# Design review: an antibody Fv against a Ligilactobacillus acidipiscis nucleotidyltransferase family protein

Target sequence: MYKKKFLDIISHDPEINEIFKILEKMHLPEATICGGTIRNLIWNKQTGHQSSLKLGDIDVYYKNSNQSYENFLMTKEILAQNHSLYLWNIKNICLPARHLSHRRFYDSIEKTIADFPETATSVGIQKSRLNGYHVIAPYGLADLFELQVSPTPNYAVGQAGHQRYQQRLTNKAWQTRWPELTIND

Starting Fv: VH: QVQLVQSGAEVRKPGASTKVSCKASGYNLTNSLLHWVRQAPGQGLEWMGIIDFRFGDTTYAQKLQGRVTMTRDTSTSTVYMELSSLRSEDTAVYYCAREDYSTPPDSDYLDYWGQGTLVTVSS VL: QSVLTQPSSVSGTPGQRVTISCSGSSSKFGGVAINWYQQLPGTAPKLLIYGNNNRPSGVPDRFSGSKSGTSASLAISGLQSEDEADYYCAAQEEDGNTWVFGGGTKLTVL

Binder residues carry H: or L: for the heavy or light chain, and unprefixed residues are the target's. Numbering is sequential along each chain. All structures and binding changes here are computed from modelled interfaces, not measured.

The site combines strand residues Q126, K127, S128, N131, G132 and H134 with loop residues H27, P29, E30, K63, R129 and L130. At the start, CDR-H2 lies across S128, L130 and H134 and reaches E30, CDR-H1 and CDR-H3 meet R129, and CDR-L3 meets L130. Each round edits the reference, the best design so far.

## Round 1: H:D57S and H:P104E

With H:D57S and H:P104E, predicted affinity decreases sharply. In CDR-H2, H:D57 hydrogen bonds to S128 and H134 and rests against L130, while H:P104 in CDR-H3 grazes H27. The variant has no reliable pose, and this round cannot separate the two edits.

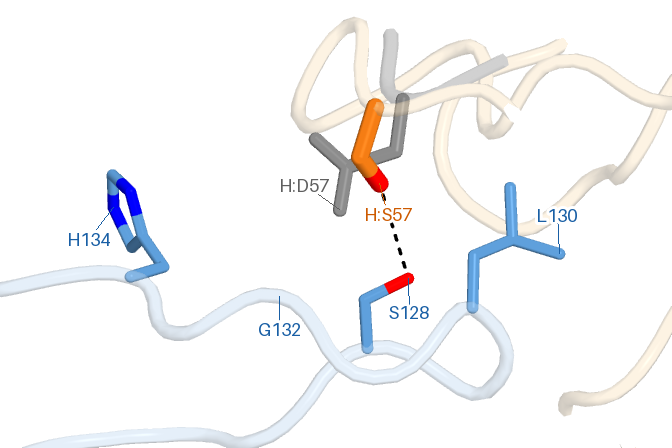
H:D57S beside S128, L130, G132 and H134, with the old side chain gray, the new one orange and target residues blue. Here and below, any dashes link polar atoms that lie close in one sampled model; the text follows the consensus of the predictions, so the two can differ.

## Round 2: L:Q92E and L:E93V

Provided L:Q92E and L:E93V are present, the binder's modelled grip stays about the same. Neither CDR-L3 position makes lasting target contact before or after, which may explain the tolerance. The reference stands.

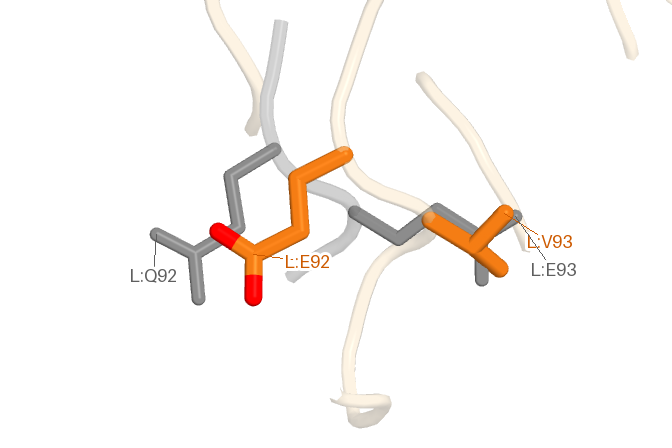
L:Q92E and L:E93V, with no target residue close enough to draw.

## Round 3: H:T30V and H:P104L

The way I see it, H:T30V with H:P104L is a large loss for predicted binding. The original residues only brush E30 and H27, yet the variant finds no convincing pose. Losing the CDR-H1 hydroxyl or proline's restraint on CDR-H3 could disturb a loop, but neither edit is isolated.

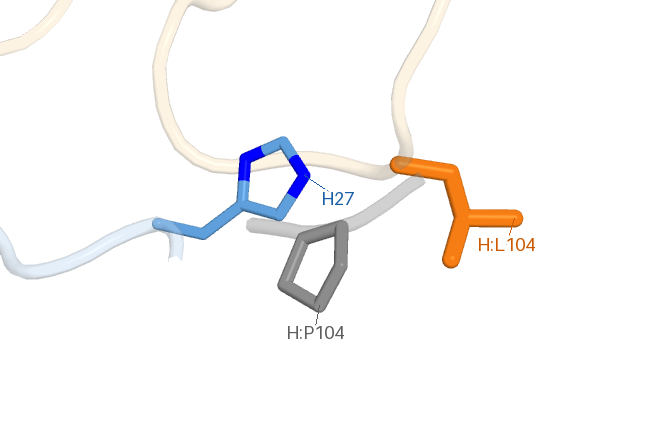
H:P104L beside H27.

## Round 4: H:D52Y and L:N97H

Against the target, the H:D52Y and L:N97H variant is predicted to perform far worse than the reference. H:D52 hydrogen bonds to the R129 backbone and L:N97 to the L130 backbone, and both lie against L130. No dependable pose remains, perhaps because rings fit poorly where short polar groups reach the main chain.

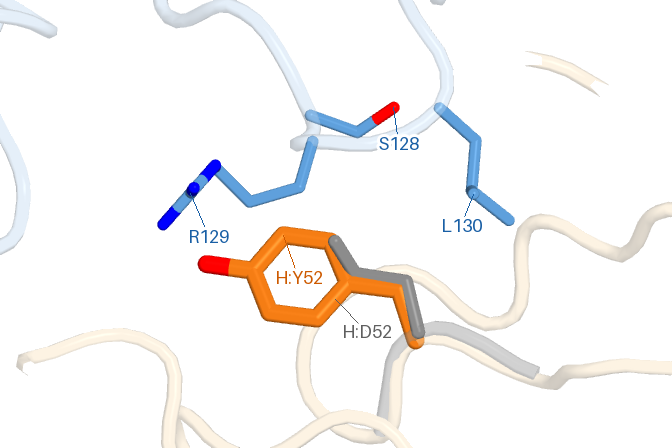
H:D52Y laid onto the earlier pose, beside S128, R129 and L130.

## Round 5: H:L34I

H:L34I is expected to leave the binder less able to bind. This CDR-H1 leucine has no stable target contact and the variant's pose is uncertain, so contacts offer no explanation. Branching nearer the backbone might shift neighbouring H:L33, which sits against R129.

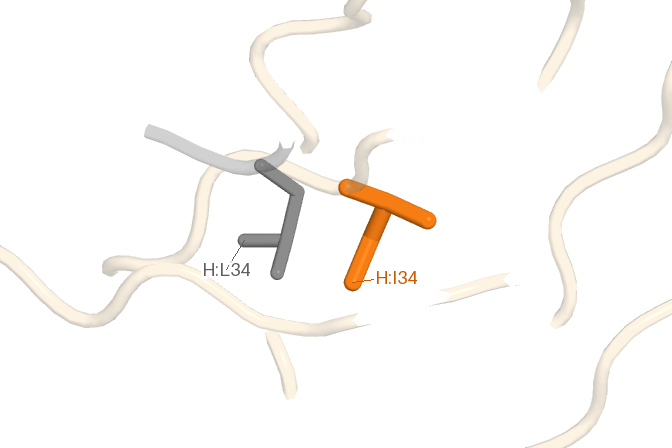
H:L34I, with no target residue in range.

## Round 6: H:D57R

Flag on H:D57R: a large predicted affinity loss. A long cation replaces the compact carboxylate that bonds to S128 and H134, and the model cannot place the binder confidently. Both reach and charge look unsuitable.

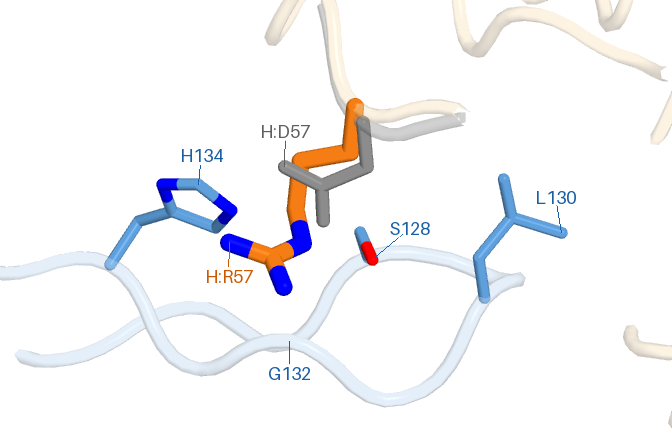
H:D57R laid onto the earlier pose, beside S128, L130, G132 and H134.

## Round 7: H:D57S

Computed affinity following H:D57S alone falls steeply, again without a reliable pose. This edit is therefore enough to produce a loss like that of round 1. Serine is polar, but one short hydroxyl probably cannot bridge S128 and H134.

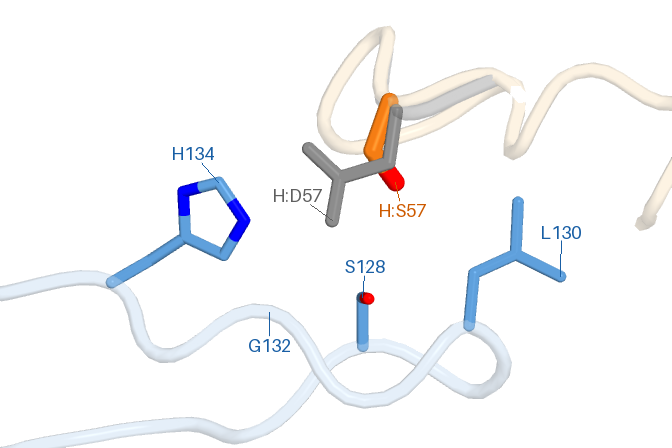
H:D57S laid onto the earlier pose, beside S128, L130, G132 and H134.

## Round 8: H:D57F

With H:D57F present, the modelled hold loosens greatly and no clear pose emerges. Phenylalanine could in principle cover L130, but cannot replace aspartate's hydrogen bonds. Taken with serine and arginine, this suggests the position needs a carboxylate.

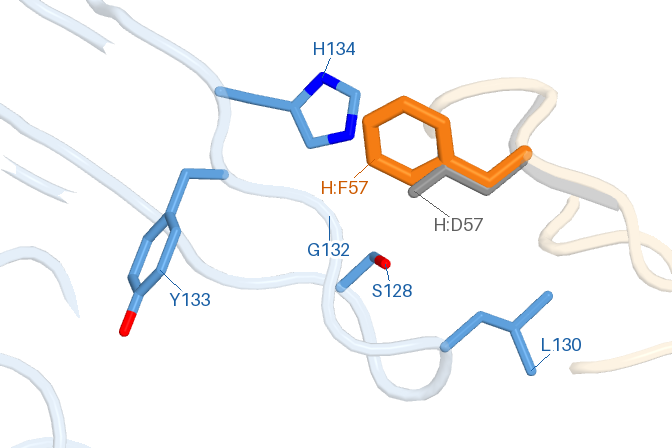
H:D57F laid onto the earlier pose, beside S128, L130, G132, Y133 and H134.

## Round 9: L:G96T

I read L:G96T as a gain for predicted binding. Neither glycine nor threonine contacts the target consistently, so any benefit seems indirect. Threonine may stiffen CDR-L3 next to L:N97, which grips L130. The edit joins the reference.

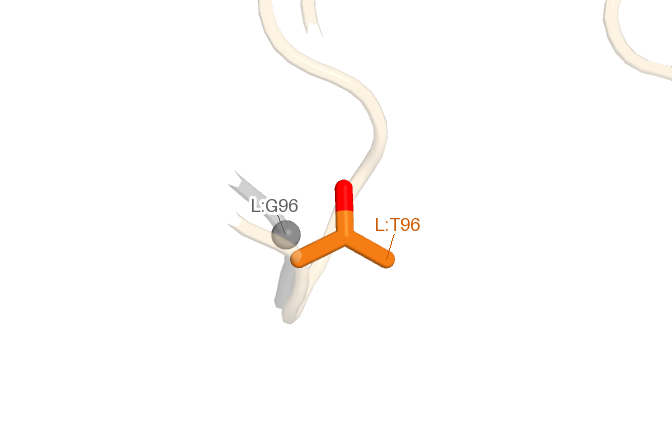
L:G96T, with no target residue close enough to draw.

## Round 10: H:D52T

The H:D52T variant performs far worse than the reference in the model, with no trustworthy pose. Aspartate bonds to the R129 backbone and touches L130. Threonine is similar in size but neutral and branched, so this site apparently asks for more than a small polar group.

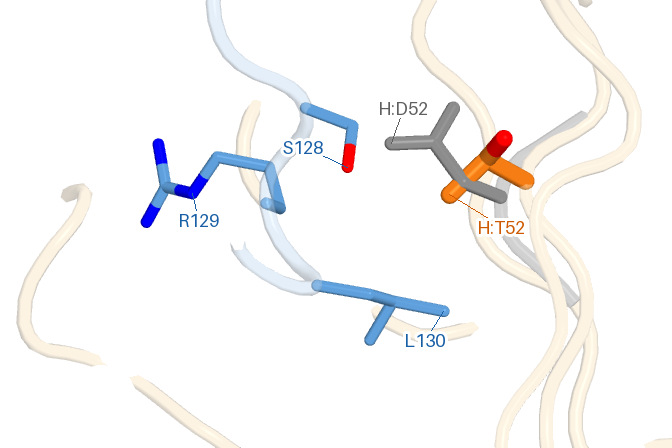
H:D52T laid onto the earlier pose, beside S128, R129 and L130.

## Round 11: H:L33V and L:N97T

H:L33V with L:N97T is predicted to leave the binder much less able to bind. In the reference, H:L33 covers R129 and L130, while L:N97 lies against L130 and bonds to its backbone and to N131. The variant has no settled pose. Both replacements may fall short of their partners, though their shares are unknown.

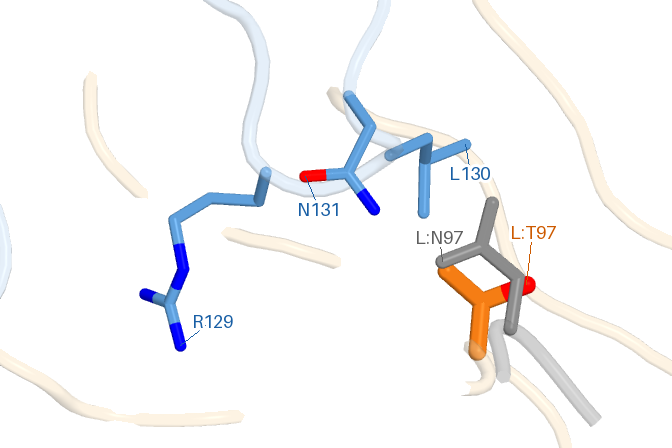
L:N97T beside R129, L130 and N131.

## Round 12: H:R54L and L:E94S

Flag on H:R54L with L:E94S: a predicted affinity gain. In CDR-H2, leucine gives up arginine's salt bridge to E30 but still packs against that residue. L:E94 and L:S94 both lack steady target contact. The salt bridge seems dispensable, perhaps because its desolvation cost offsets the attraction. Neither edit can take sole credit, and both are carried forward.

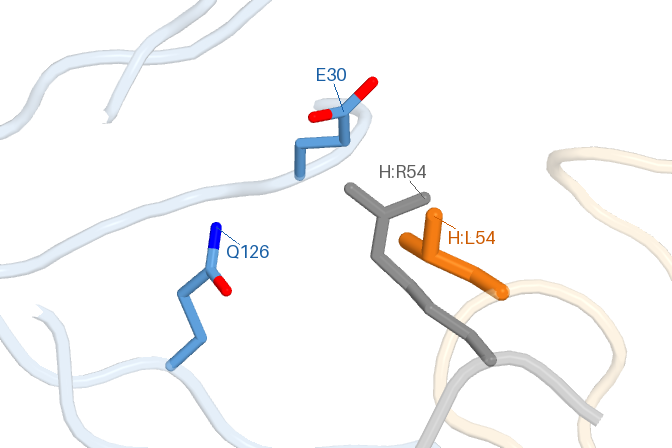
H:R54L beside E30 and Q126.

## Round 13: L:Q92Y

Predicted affinity following L:Q92Y drops heavily, and the pose becomes unreliable. L:Q92 has no lasting target contact to account for this. Since the similarly sized glutamate is tolerated in round 2, the ring may crowd the base of CDR-L3.

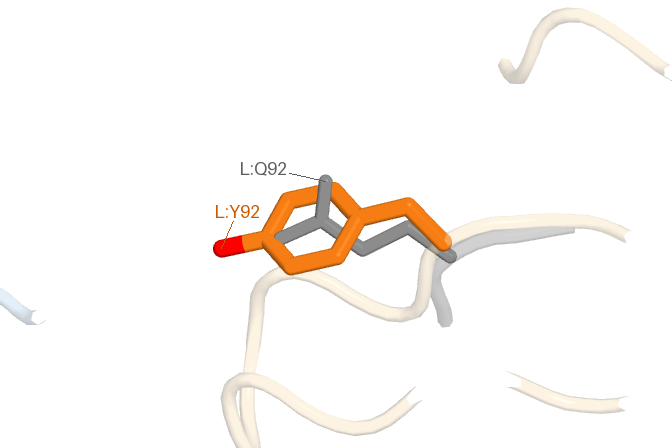
L:Q92Y, with no target residue in range.

## Round 14: H:N31Y

Provided H:N31Y is present, the binder's hold is expected to tighten. Asparagine in CDR-H1 only skims P29, whereas tyrosine packs on P29 and E30 and hydrogen bonds to E30, which H:L54 no longer contacts. The ring plausibly suits proline's nonpolar face while the hydroxyl satisfies the carboxylate. This variant becomes the reference.

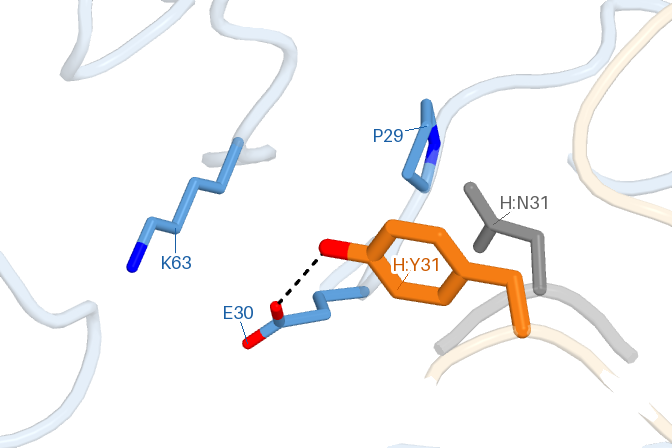
H:N31Y beside P29, E30 and K63.

## Round 15: H:F55I and H:T103I

To my eye, H:F55I with H:T103I is a major loss for computed binding. H:F55 spreads over Q126, K127, S128 and H134, while H:T103 in CDR-H3 just reaches H27. No firm pose survives. Losing the flat ring is the likelier cause, but the pairing leaves that unproven.

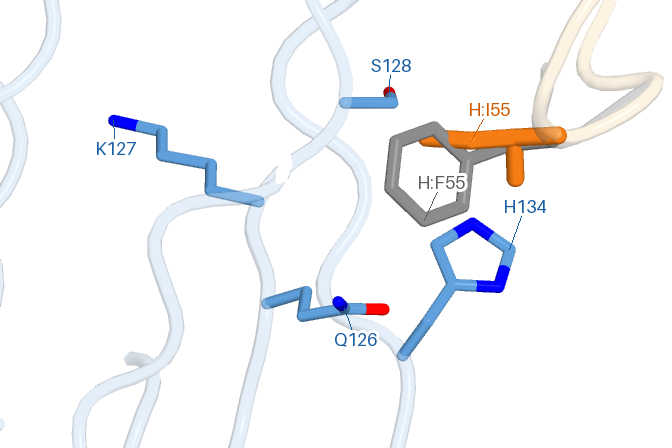
H:F55I laid onto the earlier pose, beside Q126, K127, S128 and H134.

## Round 16: H:D57E and H:D106N

The H:D57E and H:D106N variant is modelled to perform worse than the reference. Glutamate keeps the S128 and H134 bonds and adds one to the G132 backbone, but stops packing on H134, and H:D52 loses its R129 backbone bond. In CDR-H3, H:N106 gives up aspartate's bond and packing with H27. Either the longer acid or the neutralized one could be responsible.

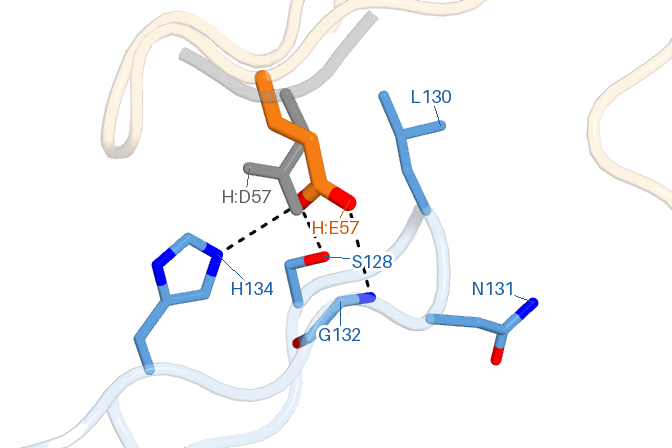
H:D57E beside S128, L130, N131, G132 and H134.

## Round 17: H:Y101F

H:Y101F is expected to leave the binder less able to bind. Either ring lies against R129 from CDR-H3, but in the variant H:Y31 loses its bond and packing with E30, and H:L54 returns there. The missing hydroxyl may help orient the interface, though it has no direct target bond to show how.

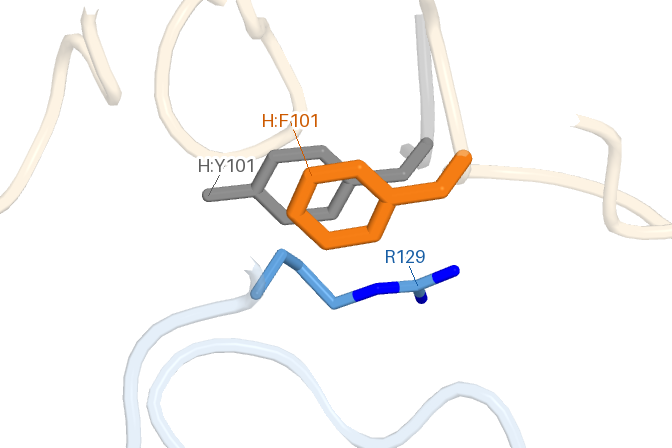
H:Y101F beside R129.

## The resulting design and what the target wants

The best design is the round 14 variant, carrying H:N31Y, H:R54L, L:E94S and L:G96T. It has a confident modelled interface and is predicted to bind far better than the start.

Final Fv: VH: QVQLVQSGAEVRKPGASTKVSCKASGYNLTYSLLHWVRQAPGQGLEWMGIIDFLFGDTTYAQKLQGRVTMTRDTSTSTVYMELSSLRSEDTAVYYCAREDYSTPPDSDYLDYWGQGTLVTVSS VL: QSVLTQPSSVSGTPGQRVTISCSGSSSKFGGVAINWYQQLPGTAPKLLIYGNNNRPSGVPDRFSGSKSGTSASLAISGLQSEDEADYYCAAQESDTNTWVFGGGTKLTVL

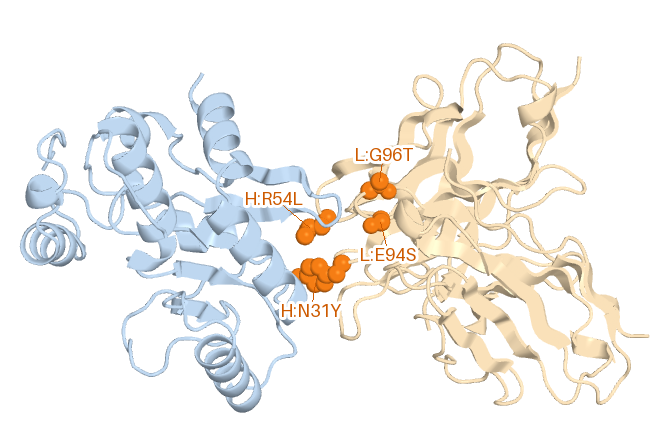
The final complex, target pale blue and binder pale orange, with side chains changed from the start as orange spheres.

The predictions favor short polar anchors around S128 to H134: aspartate at H:57 for S128 and H134, aspartate at H:52 for the R129 backbone, and asparagine at L:97 for the L130 backbone. Nonpolar and aromatic side chains surround them, with H:L33 and H:Y101 on R129, H:I50 on L130 and H:F55 across the strands. Tyrosine at H:31 serves P29 and E30 without any need for a salt bridge from H:54, while H:P104 and H:D106 meet H27. Away from the target, threonine is preferred to glycine at L:96.

The evidence for H:L33, H:F55, H:P104, H:D106 and L:N97 comes only from paired edits, and H:I50 is untested. The predictions argue most directly against replacing the aspartates at H:52 and H:57, removing the H:Y101 hydroxyl, or placing isoleucine at H:34 or tyrosine at L:92, even though those last two positions have no steady contact with the target.